# Substitutions in a minibinder directed at Anaeroplasma lecithin:retinol acyltransferase

The surface covered by the binder lay mainly along a helical stretch of lecithin:retinol acyltransferase from Anaeroplasma, rich in aromatic and aliphatic side chains and bordered by a lysine-bearing loop. The binder was a three-helix design of 68 residues. All structures, and all judgments of whether binding rose, fell or held, were computed rather than measured.

Target sequence: MPKWSLREAKMGDIIRVSIGKNMHHYGIYVSDSEVIQYGTGMDIFSKKEDVSIISTTIDDFINGKFLEVREYSVIEKLKKNSVAKTISLARARLGEAKYDILNNNCEHFVNECVFNKHESLEAEKYSENLKWFSVFLYKIWYKFIFNCLNIRGKIVT

Starting binder: SRRRRRGRDDEDDEEDRALIELARRALDRARVARSGAEMLQVERTLINVFNKLIDNEELRDLMRDFLQ

Backbone model:
């Protein structure tokens, strides 16, 4: 499980802020004047083509919220990219505008830079929850329609 | 410069309880709904609650209990 701490960010760190219950916005910290991120965390509801990989200040990234910094296990430290490689990968993608909350989000971005992994635990949880909620909506409409047909049938007879 | 601000867990918990109650009331309306317009309003409310809670076990339990 990923670990997070309240320490100050250092060059190459994955950082995050909460943007809702169990949801976070992620970025790569280079300096207080350069935080590279996919969108701004408020872009969940924006058009995909308007969301790109950008650089902002740390203060703009935090935006009055709660900053957390990723901590790594011994195994993760051995597997992760160097700081220089992480920053190079992040900077190379500035301006990319292929944002997708399920398949190419801010968490995918940081994990690609640090671990070469296309992974988002939050996107996986969201996709699972969306599936059961969609099924639930279908079932309550189905129940309503059956109730309407049964009421009409009883009235006729 | 100062870099951290903390959220308020008590306020988040209070908002969650309000959203769950909103969903409960919407489901109560669904039980007695007689028109598609009433159900569209229920659906709109439930979508709003889901988008704000997303991964909430109490919401999932409430919805599961509604279906029996």
């Amino acid at each position: 499980m990923p670990k997070w701490s309240l320490r100050e960010a250092k060059m190459g760190d994955i950082i995050r802020v909460s943007i809702g219950k169990n949801m976070h916005h992620y970025g790569i910290y280079v300096s207080d004047s350069e935080v590279i991120q996919y969108g701004t965390g408020m872009d969940i509801f924006s058009k995909k083509e308007d969301v790109s990989i950008i650089s902002t200040t740390i203060d703009d990234f935090i935006n009055g919220k709660f900053l957390e910094v990723r901590e790594y296990s011994v195994i993760e430290k051995l597997k992760k990219n160097s700081v220089a490689k992480t920053i190079s990968l992040a900077r190379a993608r500035l301006g990319e505008a292929k944002y997708d909350i399920l398949n190419n989000n801010c968490e995918h971005f940081v994990n690609e830079c640090v671990f070469n992994k296309h992974e988002s635990l939050e996107a996986e949880k969201y996709s699972e929850n969306l599936k059961w909620f969609s099924v639930f909506l279908y079932k309550i409409w189905y129940k309503f329609i059956f109730n309407c047909l049964n009421i009409r049938g009883k009235i006729v007879t | 410069s100062r870099r951290r601000r903390r959220g308020r867990d008590d306020e988040d918990d209070e908002e969650d309880r309000a959203l769950i109650e909103l969903a409960r009331r919407a489901l109560d309306r669904a039980r007695v709904a007689r028109s598609g317009a009433e159900m569209l309003q229920v659906e709109r409310t439930l979508i709003n609650v889901f988008n704000k809670l997303i991964d909430n076990e109490e919401l999932r339990d409430l919805m599961r209990d509604f279906l029996q």

In the starting model, binder helix 2 ran along target L130, F133, L137 and W141, while helix 3 rested on target W132, F136 and K139. Each substitution was made in the best design so far.

## 1. R4I

Binder R4, in helix 1, had no persistent contact with the target. With isoleucine there, the predicted hold was neither tighter nor looser. I4 also found no lasting partner, suggesting that the position contributed little. The starting design was retained.

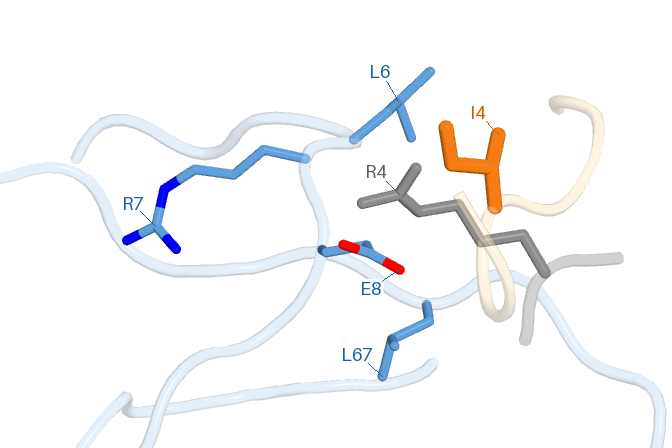
R4I is shown with the old side chain in gray, the new one in orange, and target L6, R7, E8 and L67 in blue. Dashes in these pictures mark polar contacts in a single prediction; the description keeps to bonds found in a majority of the models.

## 2. D12L

Leucine replaced binder D12, a helix 1 residue that grazed target K21. Predicted binding was far lower, and the substitution was discarded. The variant could not be placed reliably on the target, so its contacts were unknown. Losing a negative charge near the lysine may have mattered, but so faint a contact did not readily explain so large a drop.

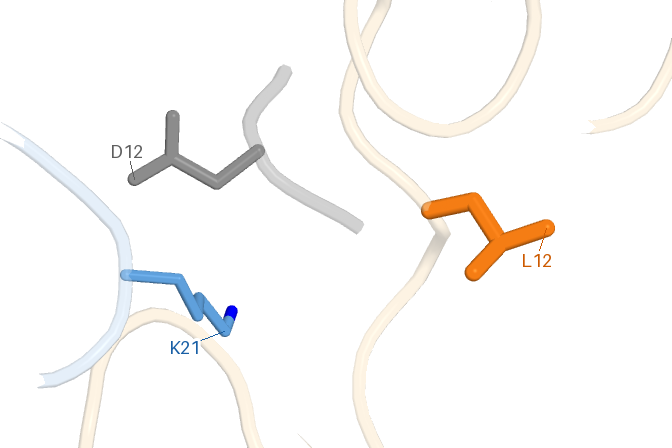
D12L is shown near target K21, with the variant superimposed on the earlier design's pose.

## 3. R5N

Binder R5, in helix 1, made only marginal contact with target F66 before its replacement by asparagine. The computed effect on binding was essentially null. N5 had no consistent target contact, so the arginine's interaction appeared dispensable. The substitution was not kept.

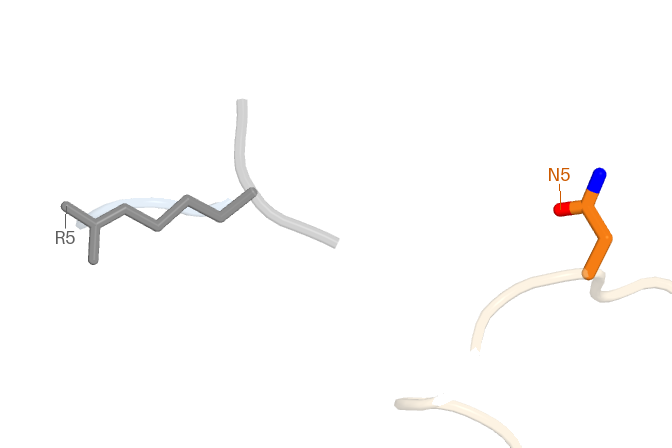
R5N is shown with the old binder superimposed on the new pose and no target residue near enough to draw.

## 4. L40F

Phenylalanine replaced binder L40, which lay in helix 2 against target W141. For modelled binding, the substitution was neutral. F40 only brushed W141, so the larger ring apparently added no useful packing, and leucine was retained.

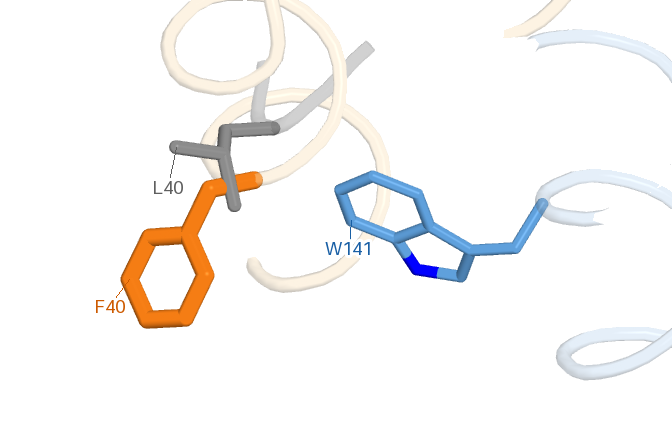
L40F is shown beside target W141.

## 5. L67I

Binder L67, in helix 3, rested on target F136 and K139. Exchanging it for isoleucine left predicted binding much as it was. I67 met the same residues, consistent with a site that accepts either aliphatic shape. The starting sequence remained the best design so far.

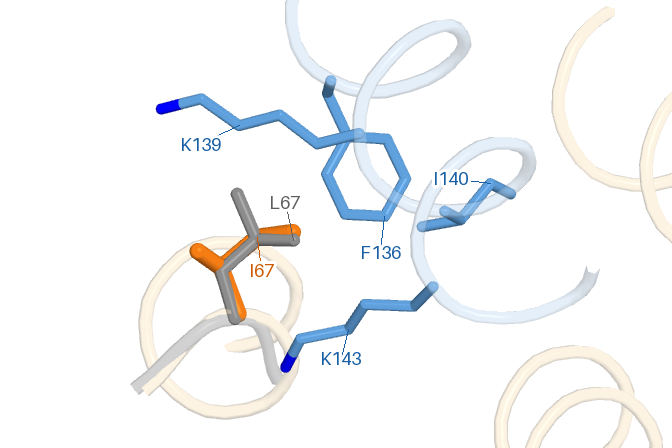
L67I is shown with target F136, K139, I140 and K143.

## 6. R60Y

Binder R60, in helix 3, hydrogen-bonded to target N129 and lay against target W132. With tyrosine in its place, the predicted hold was tighter, and R60Y was carried forward.

Y60 kept both interactions. The binder also repositioned, bringing its I47 and F50 onto target F45 and its N51 onto target I19. A rigid ring with a hydroxyl may suit a tryptophan beside an asparagine better than a flexible arginine does, although the gain could also have come from the added helix 2 contacts.

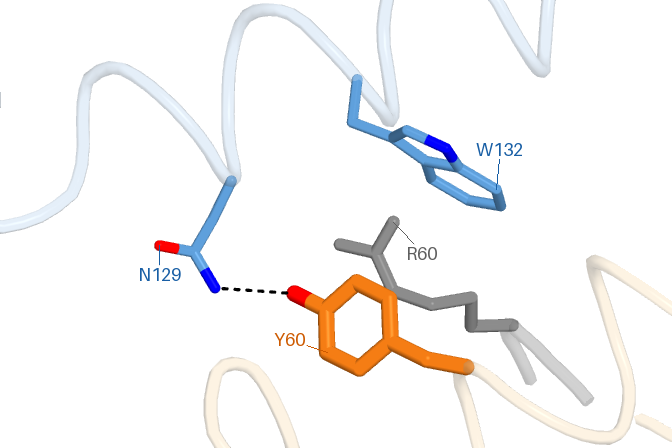
R60Y is shown with target N129 and W132.

## 7. L46W

Tryptophan replaced binder L46 in helix 2, which in the best design so far lightly touched target F133, F136 and I140. Computed binding was far lower, and leucine was kept.

W46 pressed against F133 and F136, but the binder moved. Its D55 and Y60 gained packing on target K125 and N129, respectively, while the contacts of its I47, F50 and N51 with target F45 and I19 disappeared. The indole was probably too bulky to fit without displacing the helix.

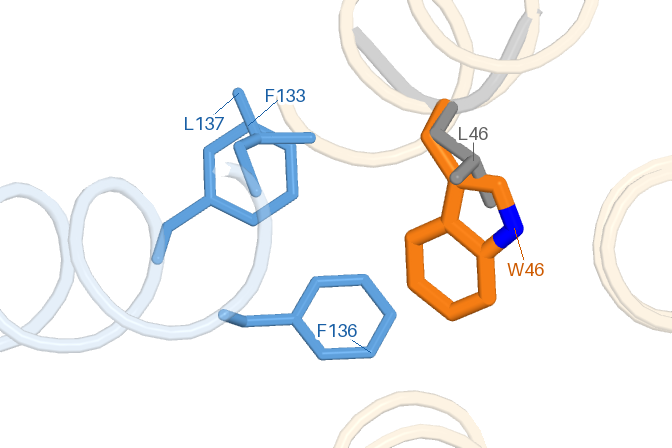
L46W is shown with target F133, F136 and L137, the old binder overlaid on the new pose.

## 8. S35M

Binder S35, in the loop preceding helix 2, skimmed target F144 and was changed to methionine. The predicted effect on binding was unfavorable, and serine was retained.

M35 engaged F144 no more fully. In an altered pose, binder E43 reached target L137 and binder D55 reached target N22 and K125, but packing on target F45 and I19 was lost. A small polar residue may better support the loop's shape.

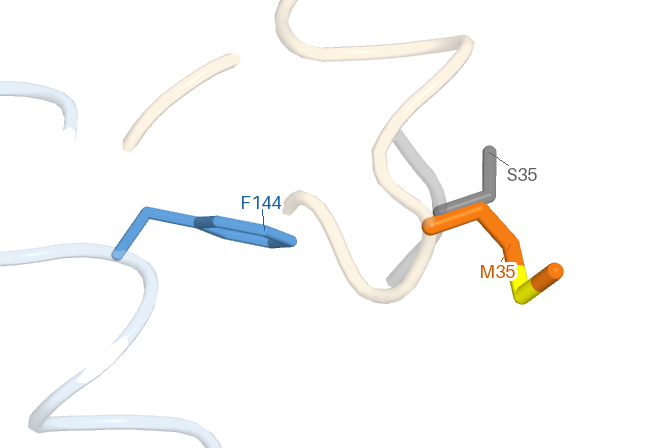
S35M is shown near target F144, with the old binder aligned to the new pose.

## 9. R34M

Methionine replaced binder R34, a residue of the same loop in glancing contact with target F144 and C148. For predicted binding, this was strongly detrimental, and it was not adopted.

M34 kept only the faint contact with F144. The binder shifted, separating its F50 from target F45 and its N51 from target I19, and breaking the backbone hydrogen bond between its I54 and target N129. These distant losses suggested an effect on overall placement, which the local contacts did not explain.

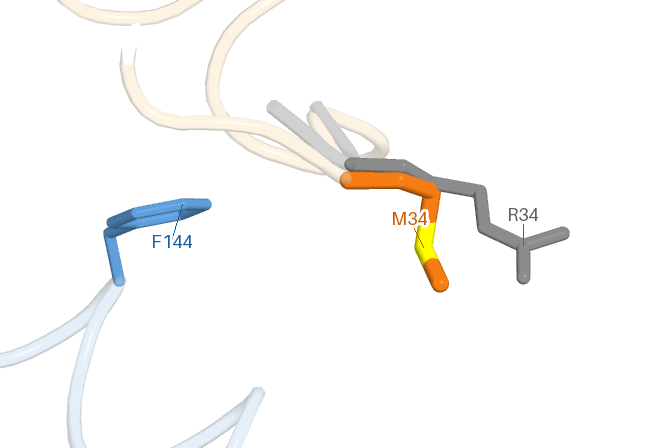
R34M is shown near target F144, with the old binder superimposed on the new pose.

## 10. L46M

Binder L46, loosely adjoining target F133, F136 and I140 from helix 2, was changed to methionine. This left modelled binding about where it was, and leucine stayed.

M46 settled against F133 and F136, while binder F66 lost its packing on F136, so gain and loss may have cancelled. Unlike tryptophan, the slender, flexible side chain seemed to fit without moving the binder.

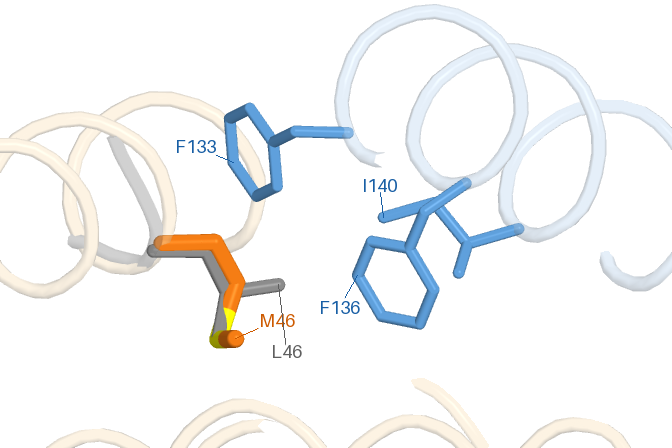
L46M is shown with target F133, F136 and I140.

## 11. E43T

Binder E43, in helix 2, both lay against target W141 and hydrogen-bonded to it. With threonine there, the predicted hold was looser, and glutamate was kept.

T43 preserved a hydrogen bond to W141 but packed against target L137 instead. Binder D55 and Y60 gained contacts with target N22 and N129, respectively, while packing on target F45 and I19 was lost. The hydrogen bond alone thus seemed insufficient, and glutamate's reach may have let it form with the helix better placed.

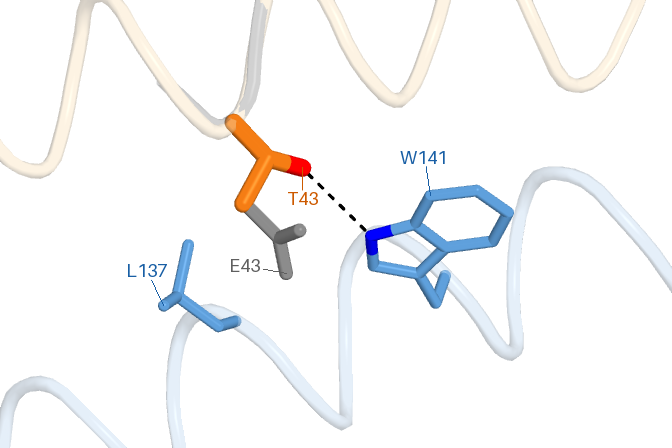
E43T is shown with target L137 and W141, the old binder overlaid on the new pose.

## 12. F50M

Methionine replaced binder F50, a helix 2 residue nestled among target F45, N129, L130 and F133. Predicted binding was lower, and the substitution was dropped.

Of those partners, M50 retained only F133. The binder moved, gaining contacts with target L137, L130 and K125, while its E43, I47 and N51 lost packing on target W141, F45 and I19, respectively. The broad phenyl ring probably bridged this patch in a way that a narrow chain could not.

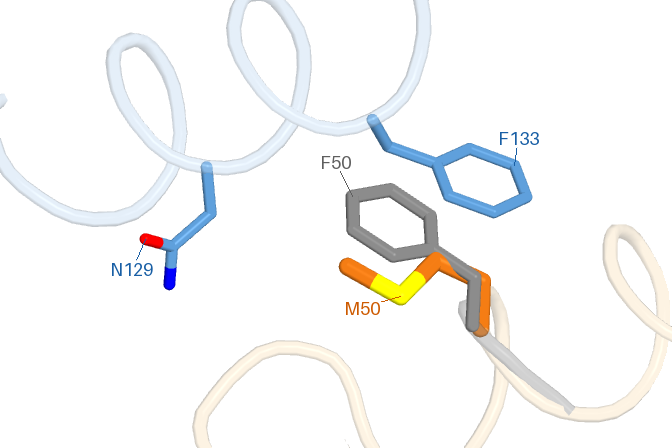
F50M is shown with target N129 and F133, the old binder aligned to the new pose.

## 13. R34I

Binder R34, the loop residue at the fringe of target F144 and C148, was changed to isoleucine. The computed effect on binding was unfavorable, and arginine remained.

I34 merely grazed F144. Binder D55 gained a hydrogen bond to target N22 and a salt bridge to target K125. However, binder E43 traded packing on target W141 for L137, and binder I47 and F50 left target F45. Since both hydrophobic replacements fared worse, this loop position may prefer a charged or polar side chain.

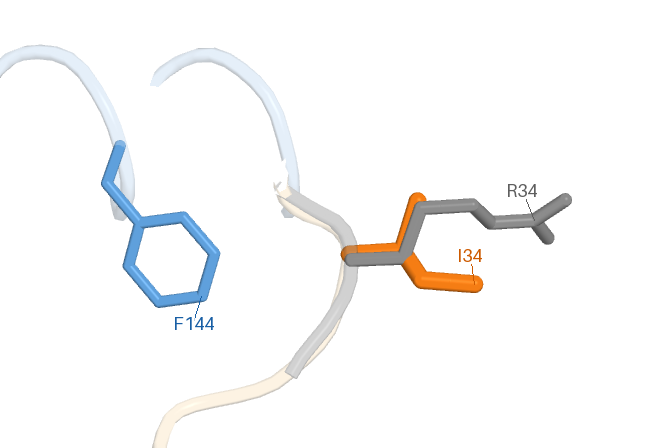
R34I is shown near target F144, with the old binder superimposed on the new pose.

## 14. M63V

Valine replaced binder M63, which extended from helix 3 across target W132, F133 and F136. For modelled binding, the substitution was strongly detrimental, and it was rejected.

V63 reached only F136. As the binder repositioned, its E43 packed against target L137 instead of W141, and its I47 and F50 lost target F45. Valine was probably too short to span the aromatic cluster, and its β-branching is also less suited to a helix.

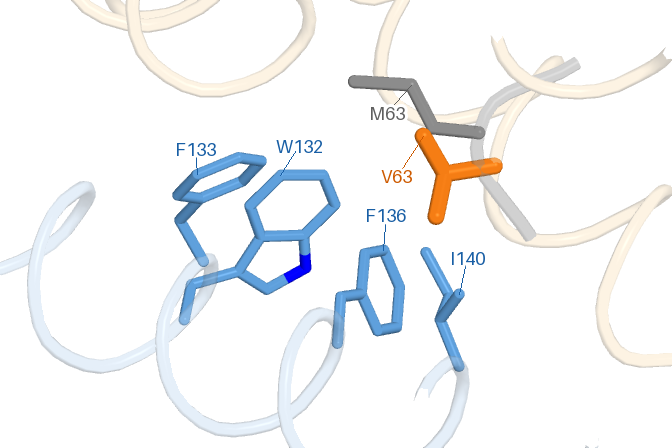
M63V is shown with target W132, F133, F136 and I140.

## 15. N51L

Binder N51, near the end of helix 2, rested against target I19. Changing it to leucine boosted predicted binding, and N51L joined R60Y in the best design so far.

L51 contacted target I19, M23 and I44, and its backbone hydrogen-bonded to the backbone of target K21. Binder D55 also gained packing and a salt bridge with K21. Leucine likely matched this nonpolar patch better than an amide did, and may have seated the neighboring polar groups as well.

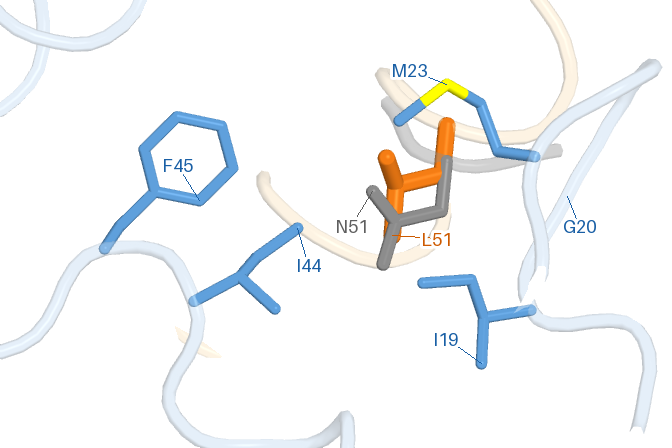
N51L is shown with target I19, G20, M23, I44 and F45.

## 16. K52E

Binder K52, in helix 2, made slight contact with target G20 and K21. With glutamate there, the predicted hold was tighter, and the substitution was kept.

E52 lay against G20, while binder D55 lost its packing on K21 but kept the salt bridge. Reversing the charge plausibly relieved repulsion near the target lysine, although E52 formed no salt bridge of its own to the target.

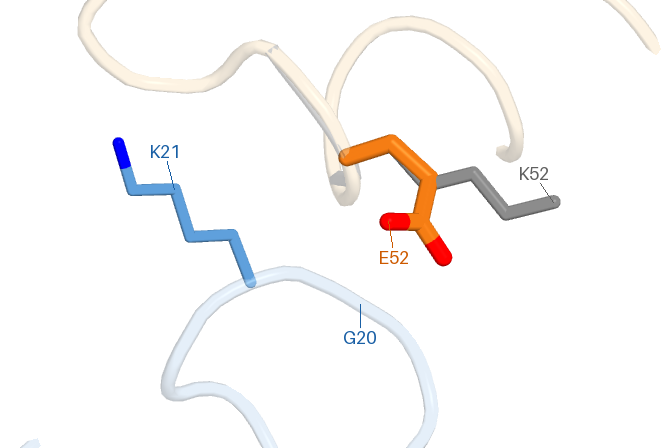
K52E is shown with target G20 and K21.

## The resulting design and the target's preferences

The best design overall carried N51L, K52E and R60Y. Its predicted binding was far better than that of the starting design, and its interface was modelled with confidence.

Final binder: SRRRRRGRDDEDDEEDRALIELARRALDRARVARSGAEMLQVERTLINVFLELIDNEELYDLMRDFLQ

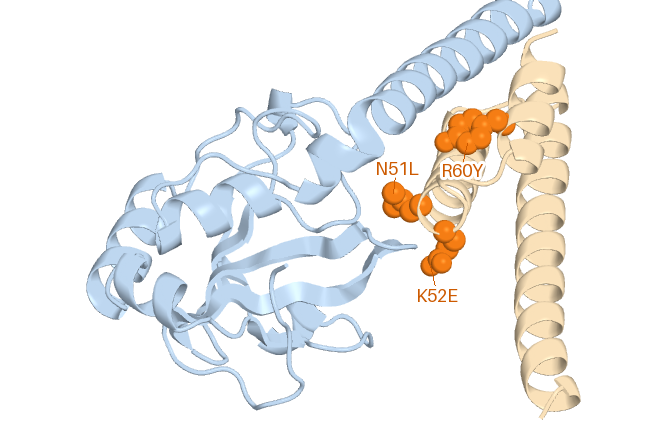
The final complex is shown with the target in pale blue, the binder in pale orange, and side chains that differ from the start as orange spheres.

The predictions favored a largely hydrophobic face on binder helices 2 and 3 that covered the target's aromatic helix and extended to target I19, M23, I44 and F45. At its center, they preferred an aromatic ring at binder position 50 and a long, flexible side chain at 63. Around these, they favored leucine at 51 for the nonpolar patch, tyrosine at 60 for target N129 and W132, and glutamate at 43 for target W141. Near target K21, an acidic residue at binder position 52 was preferred to a basic one. Binder M39, I47, I54, D55 and F66 also contributed contacts but were not varied.

The predictions argued against tryptophan's bulk at binder position 46, smaller side chains at 43, 50 and 63, and hydrophobic replacements at 12, 34 and 35, even though those three residues scarcely met the target. The substitutions tried at 4, 5, 40 and 67, like methionine at 46, made little difference. Most designs with weaker predicted binding lost packing on target F45, often despite new contacts elsewhere, so the models appeared to favor side chains that filled their own sites while leaving helix 2 seated against that residue.